# Designing a minibinder for L-rhamnose mutarotase

The target is bacterial L-rhamnose mutarotase, an enzyme that interconverts the anomers of rhamnose.

Target sequence: MKQAFVMQLKPGCEAQYRQRHDEIWPDLVVLLKDYGIADYHIYLQPQTLQLFAHCSVPDNFDGAALKQEAVMQRWWHSMSPLMATLPGSHEPLSIPLQPMFCLE

The starting binder has 72 residues: SAAEAQDRLLEFILALNREDYDEYKATEGRGELKPIDADGNPYTVDEYLEVLREFQQRLEDMLAERRRARAQ

This is the structural model for those sequences.
């Protein structure tokens, strides 16, 4: 299944955001793959600083359990200074996108 | 309702950006984050405060345009 969502980068954080992903933790990569996340892509709209992401997840994907993983929580904490988060949380502010078309 | 929900989230991001401005100014840039430009050079405090002001204005303009489009 495809998932897509939009997040918000803070101004002046573009290079740091890119560098953090260039240096993504091996433990995080293993965790995401263990949950079946594949084809994970993030794009920056440079005028709005919106981060558009999409990925594939399995039919049995347990996103709620992933959010509780210690590695996921530590990654979000490390990234939270670079981007908008929910109040009282390190989790990125994220707007799910509605699928509108798929060319198979 | 989805469009109204997105506008409320945009207003929330505007509020967060104002909070960042206030904190960065109050700490004189000594916080956890030290923003860098595309060439890897750190912003001065005044330079980053101006970046935050410009970002605020861009978000306000986006929100105003979205509201005008819906009023059509």
């Amino acid at each position: 299944m495809k998932q897509a969502f939009v997040m918000q980068l803070k101004p002046g954080c573009e290079a740091q955001y890119r560098q953090r992903h260039d240096e993504i933790w091996p433990d995080l990569v293993v965790l995401l793959k263990d949950y079946g996340i594949a084809d994970y892509h993030i794009y920056l709209q440079p005028q709005t600083l919106q981060l558009f992401a999409h990925c594939s997840v399995p039919d049995n994907f347990d996103g709620a359990a992933l959010k509780q993983e210690a590695v996921m929580q530590r990654w979000w904490h490390s990234m939270s200074p670079l981007m908008a988060t929910l109040p009282g949380s390190h989790e990125p502010l994220s707007i799910p996108l509605q699928p509108m078309f798929c060319l198979e | 309702s989805a469009a109204e929900a997105q506008d409320r989230l945009l207003e929330f991001i505007l509020a967060l950006n104002r909070e960042d401005y206030d904190e960065y100014k109050a700490t004189e840039g000594r916080g956890e984050l030290k923003p860098i430009d595309a060439d890897g050079n750190p912003y001065t405090v005044d330079e980053y405060l101006e970046v935050l002001r410009e970002f605020q204005q861009r978000l306000e303009d986006m929100l105003a345009e979205r509201r005008r489009a819906r009023a059509q």

The site on the target includes the Gln8–Gln16 stretch, the loop and strand from Pro46 to Gln50, Pro81–Ala84 and Leu93. Every structure here is predicted, and every outcome is computed from those predictions rather than measured. Substitutions are always in the binder, and each mutant is compared with the parent, the best design so far.

## 1. Tyr48Glu

Q: What does Tyr48Glu do in helix 2?

A: The predicted effect is strongly negative. Tyr48 rests against target Pro11 and hydrogen-bonds to its backbone, but the mutant cannot be docked reliably. Glutamate probably lacks both the reach and the hydrogen-bond donor needed.

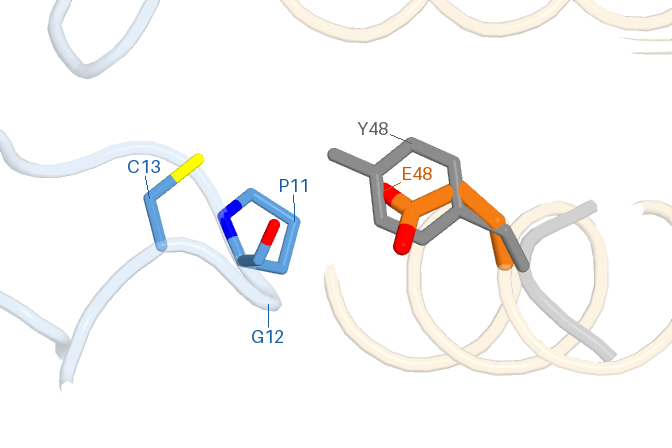
Tyr48Glu overlaid on the parent's pose, with the old side chain gray, the new one orange and target Pro11, Gly12 and Cys13 blue. Dashes in these pictures mark polar contacts in a single prediction; the discussion ignores those that don't recur across predictions.

## 2. Asn17Leu

Q: How does Asn17Leu, in helix 1, fare?

A: The modelled interface deteriorates sharply. Asn17 only grazes target Pro11, yet leucine leaves the binder's placement uncertain. So light a contact does not explain the loss.

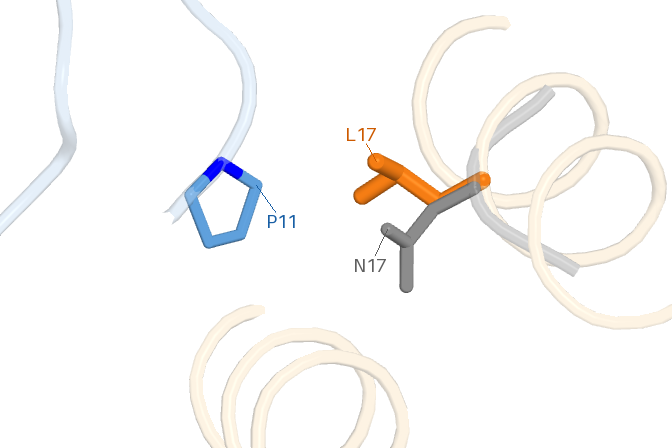
Asn17Leu beside target Pro11.

## 3. Gln6Arg

Q: What follows from Gln6Arg, early in helix 1?

A: The mutant is far inferior by the score. Gln6 has no lasting target contact, but adding a long, positive side chain leaves no dependable complex. The contacts offer no reason.

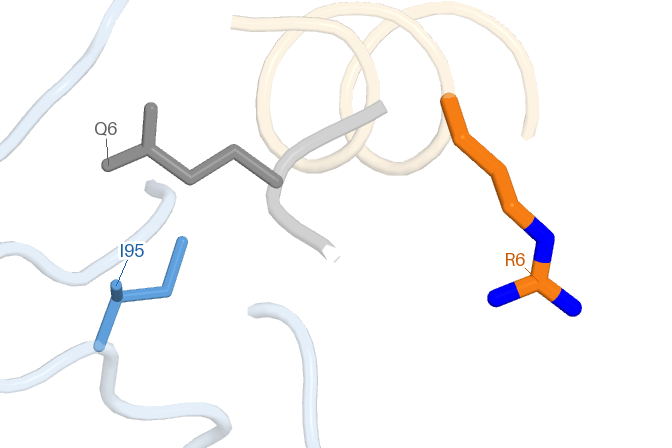
Gln6Arg overlaid on the parent's pose, near target Ile95.

## 4. Ala3Asp

Q: What does Ala3Asp do at the start of helix 1?

A: The predicted effect is positive, and this becomes the parent. Neither residue holds a target contact, but binder Glu32, Arg58 and Leu59 now meet target Pro81, Gln47 and Thr48, respectively. Aspartate often stabilizes a helix's first turn, so the benefit may be indirect.

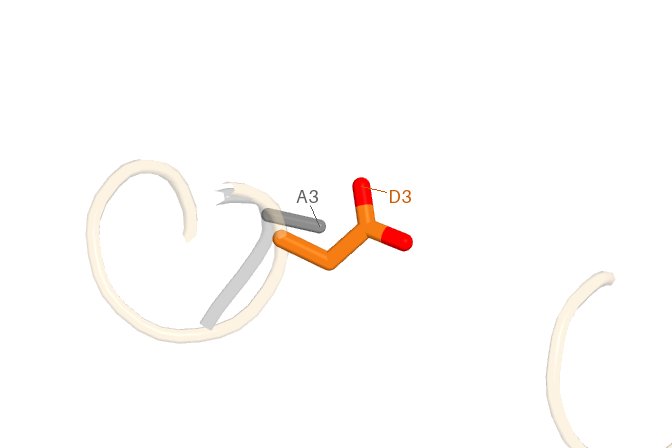
Ala3Asp, with the old binder overlaid on the new pose and no target residue close enough to draw.

## 5. Phe55Tyr

Q: How does Phe55Tyr, in helix 2, compare?

A: The modelled interface deteriorates greatly. Phe55 nestles against target Pro11, Thr48 and Leu49. Tyrosine adds hydrogen bonds to target Gln8 and the Thr48 backbone, but the binder shifts and its Lys34 loses a backbone hydrogen bond to target Gln16. Accommodating the hydroxyl apparently costs more than it returns.

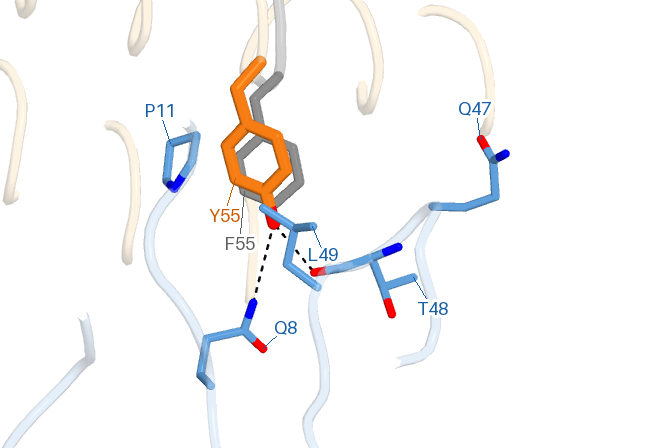
Phe55Tyr among target Gln8, Pro11, Gln47, Thr48 and Leu49.

## 6. Leu9Gln/Ile13Asn/Phe55Asn

Q: What comes of Leu9Gln/Ile13Asn/Phe55Asn, spanning both helices?

A: The predicted effect is severely negative, with no credible docking. In the parent, Leu9 brushes target Gln50 and Ile95, Ile13 meets Gln8 and Gln50, and Phe55 covers Pro11. The amides probably remove too much nonpolar surface, though none can be blamed individually.

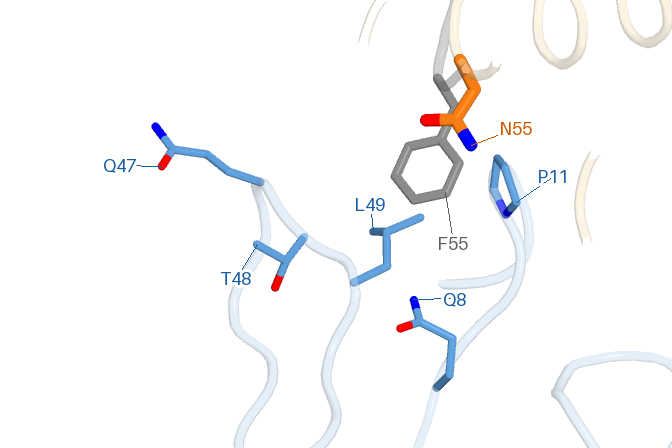
Phe55Asn with target Gln8, Pro11, Gln47, Thr48 and Leu49.

## 7. Phe12Leu/Ile13Leu/Lys34Arg

Q: How does Phe12Leu/Ile13Leu/Lys34Arg, in helix 1 and the loop, fare?

A: It is far inferior by the score. Leu12 loses phenylalanine's contact with target Leu93, Leu13 keeps target Gln8 but loses Gln50, and Arg34 preserves the backbone bond to target Gln16. Binder Tyr48 and Leu59 also lose packing. Chemically conservative swaps can evidently spoil the fit together.

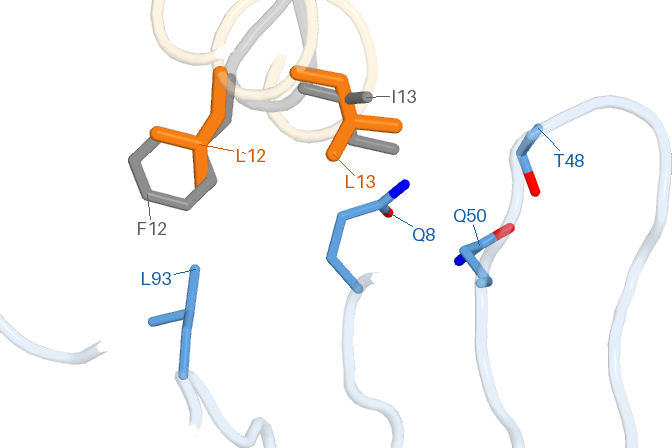
Ile13Leu and Phe12Leu with target Gln8, Thr48, Gln50 and Leu93.

## 8. Asn17Met

Q: What does Asn17Met do in helix 1?

A: The modelled interface deteriorates badly. As with leucine, light contact with target Pro11 gives way to an uncertain placement. The position may need a small or polar residue.

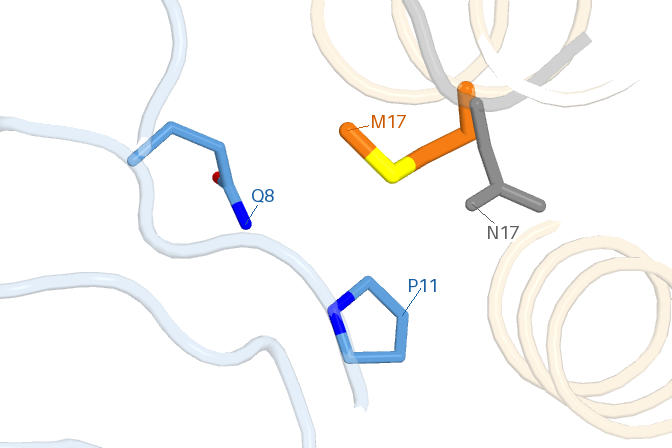
Asn17Met near target Gln8 and Pro11.

## 9. Leu10Ser

Q: What follows from Leu10Ser, in helix 1?

A: The predicted effect is strongly negative. Leucine's faint contact with target Thr48 disappears, the binder moves, and its Ile13 loses target Gln50. Serine, smaller and less helix-friendly, may support this helix poorly.

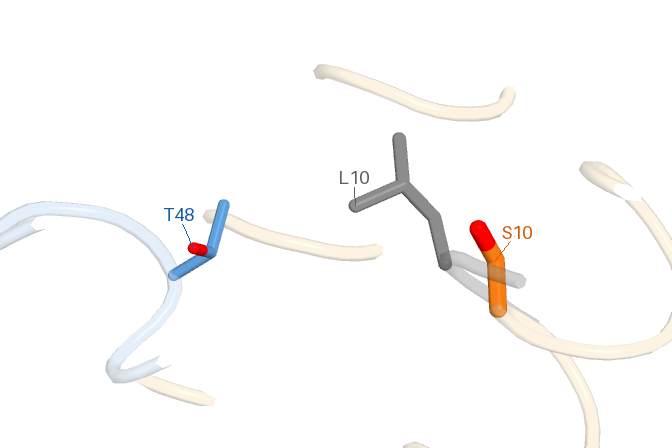
Leu10Ser beside target Thr48.

## 10. Tyr48Met

Q: How does Tyr48Met, in helix 2, compare?

A: The mutant is far inferior by the score. Methionine merely skims target Pro11 and Gly12, without tyrosine's hydrogen bond, and binder Glu32 loses target Pro81. Hydrophobicity alone seems insufficient here.

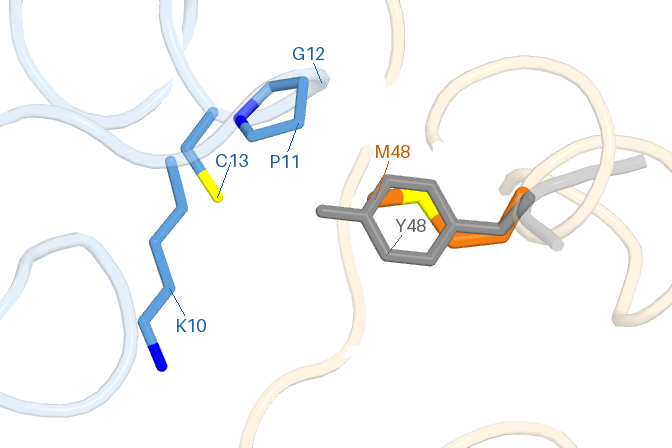
Tyr48Met with target Lys10, Pro11, Gly12 and Cys13.

## 11. Phe12Glu/Asp20Tyr/Tyr48Lys

Q: What comes of Phe12Glu/Asp20Tyr/Tyr48Lys, across both helices?

A: The modelled interface deteriorates drastically, leaving no trustworthy arrangement. The substitutions replace residues that contact target Leu93, Lys10 and Pro11, respectively. Losing Tyr48 may be enough, judging by its single mutants.

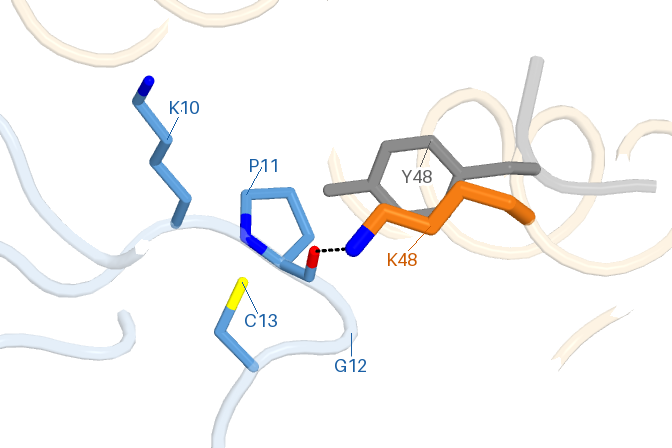
Tyr48Lys with target Lys10, Pro11, Gly12 and Cys13.

## 12. Leu9Glu

Q: What does Leu9Glu do in helix 1?

A: The mutant is superior by the score and becomes the parent. Where leucine brushes target Gln50 and Ile95, glutamate hydrogen-bonds to Gln50, whose amide plausibly suits a polar partner. Binder Leu16 gains target Gln8, and Met62 replaces Arg58 against target Gln47.

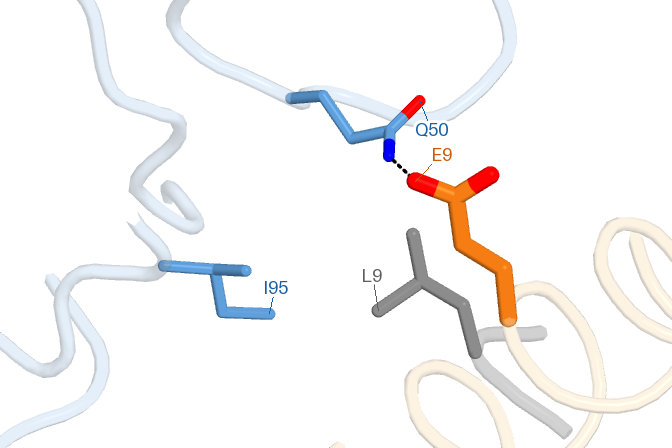
Leu9Glu with target Gln50 and Ile95.

## 13. Leu33Phe/Val51Phe/Met62Asn

Q: How does Leu33Phe/Val51Phe/Met62Asn, in the loop and helix 2, fare?

A: The predicted effect is heavily negative, and docking becomes unreliable. The original residues lie against target Pro81, Pro11 and Gln47, respectively. The rings may crowd the prolines, or asparagine may be too short; these causes cannot be separated.

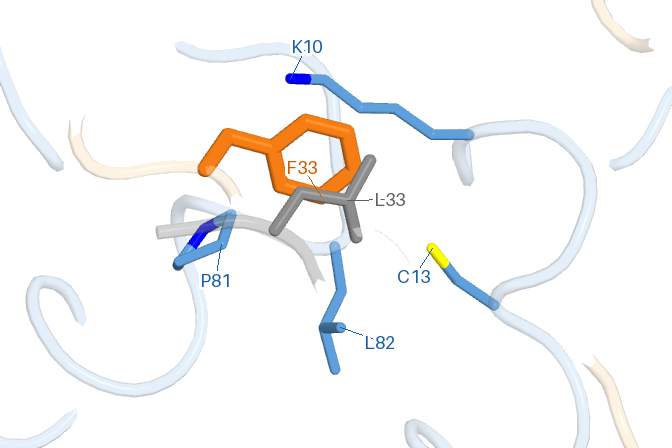
Leu33Phe with target Lys10, Cys13, Pro81 and Leu82.

## 14. Leu52Met

Q: What follows from Leu52Met, in helix 2?

A: The modelled interface improves, giving a new parent. Methionine touches target Pro11 more lightly than leucine, while binder Arg58 regains target Gln47. A flexible, unbranched side chain may let the helix settle better.

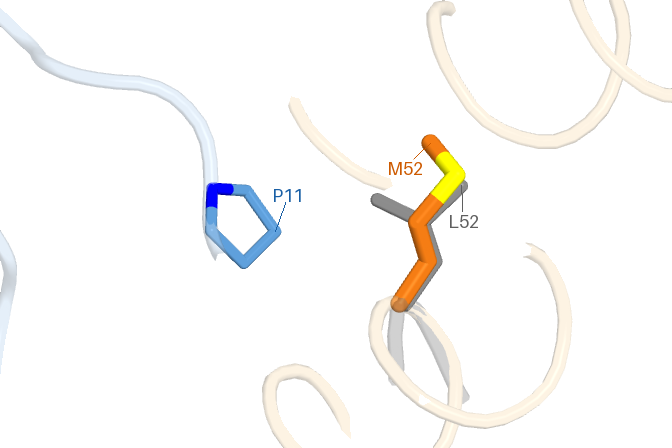
Leu52Met beside target Pro11.

## 15. Ile13Leu

Q: How does Ile13Leu, in helix 1, compare on its own?

A: It is inferior by the score. Leucine retains target Gln8 and Gln50 and adds Thr48, which binder Met62 also reaches. These gains do not explain the decline; isoleucine's branching may simply fit better.

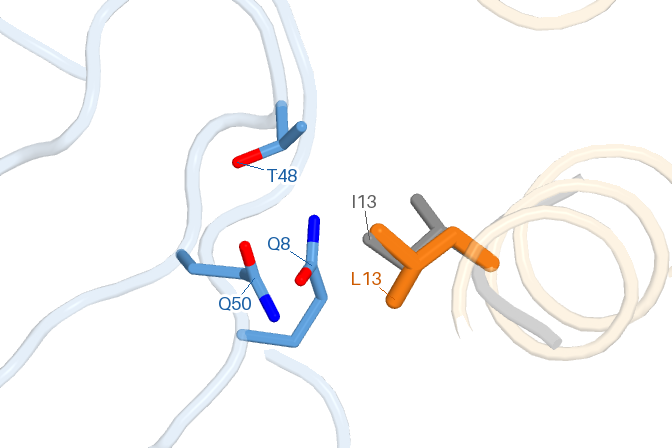
Ile13Leu with target Gln8, Thr48 and Gln50.

## 16. Glu32Ala

Q: What does Glu32Ala do in the loop?

A: The predicted effect is about neutral, so the parent stays. Alanine meets target Pro81 as glutamate does, suggesting that the carboxylate contributes little.

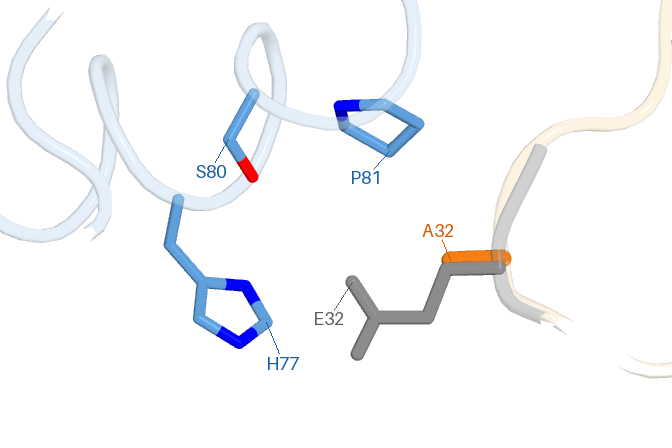
Glu32Ala with target His77, Ser80 and Pro81.

## 17. Leu14Met/Glu19Arg/Asp20Trp

Q: What comes of Leu14Met/Glu19Arg/Asp20Trp, all in helix 1?

A: The modelled interface improves, and this mutant becomes the parent. Asp20 touches target Lys10, whereas tryptophan's broad ring spans Lys10, Pro11 and Ala84. Positions 14 and 19 make no sustained target contact before or after, while binder Leu16 and Leu59 lose theirs. Tryptophan is a plausible contributor, but its effect is not isolated.

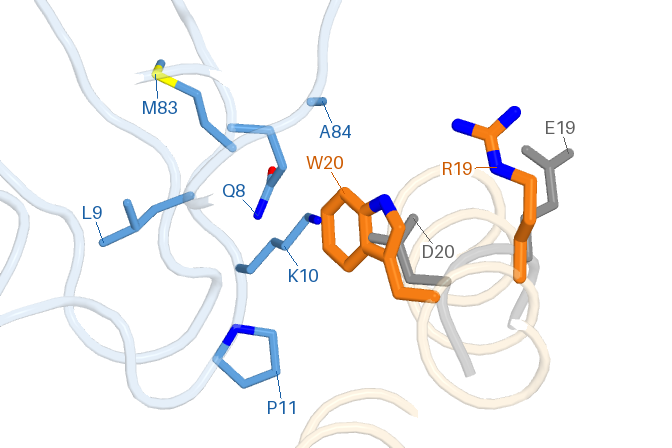
Asp20Trp and Glu19Arg with target Gln8, Leu9, Lys10, Pro11, Met83 and Ala84.

## 18. Trp20Tyr/Leu33Lys/Ala38Val

Q: How does Trp20Tyr/Leu33Lys/Ala38Val, in helix 1 and the loop, fare?

A: It is far inferior by the score, with no convincing placement. It shrinks the ring over target Lys10, Pro11 and Ala84, puts a charge beside Pro81, and enlarges a residue that grazes Ala15. Any of these might be responsible.

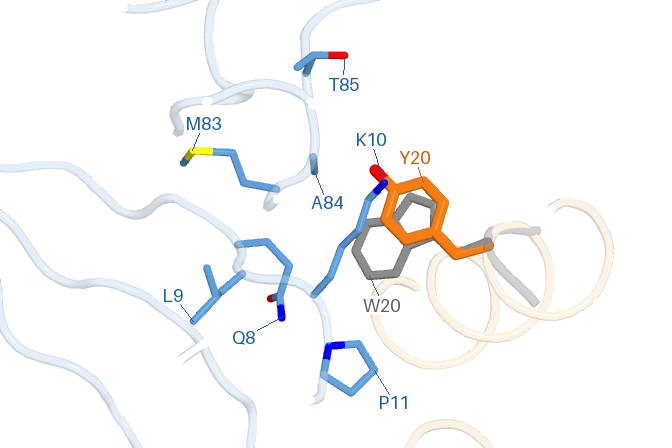
Trp20Tyr overlaid on the parent's pose, with target Lys10, Pro11, Ala84 and their neighbors.

## What this target wants

The best design is mutant 17, carrying Ala3Asp/Leu9Glu/Leu14Met/Glu19Arg/Asp20Trp/Leu52Met. It is far superior to the start by the score, and its interface is predicted with confidence.

Final sequence: SADEAQDRELEFIMALNRRWYDEYKATEGRGELKPIDADGNPYTVDEYLEVMREFQQRLEDMLAERRRARAQ

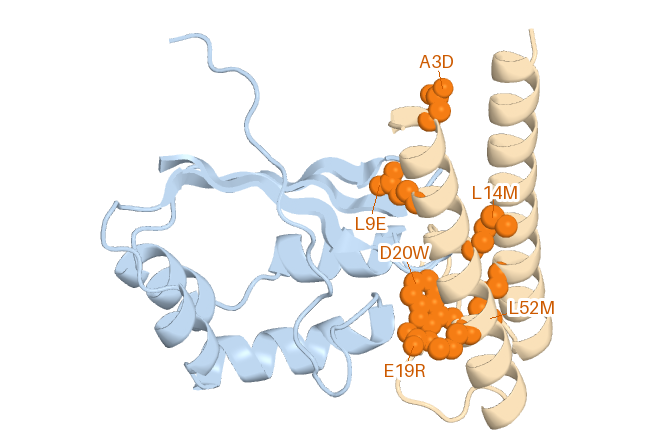
The final complex, with the target pale blue, the binder pale orange and the changed side chains as orange spheres.

The predictions favor surrounding target Pro11 with largely nonpolar binder residues: Phe55, Val51, flexible Met52 and, tested only in combination, Trp20. Tyr48 supplies a hydrogen bond to that proline's backbone.

Along helix 1, they favor Glu9 bonding to target Gln50, Ile13 against target Gln8 and Gln50, and Phe12 reaching target Leu93, with Asp3 at the helix start. In the loop, Leu33 meets target Pro81, the backbones of Lys34 and Ile36 bond to target Gln16, and position 32 tolerates alanine. Binder Arg58 and Met62 flank target Gln47.

The predictions argue against replacing Tyr48, adding a hydroxyl to Phe55, or placing leucine or methionine at 17, leucine at 13, serine at 10 or arginine at 6. Extra contacts alone do not ensure stronger predicted binding.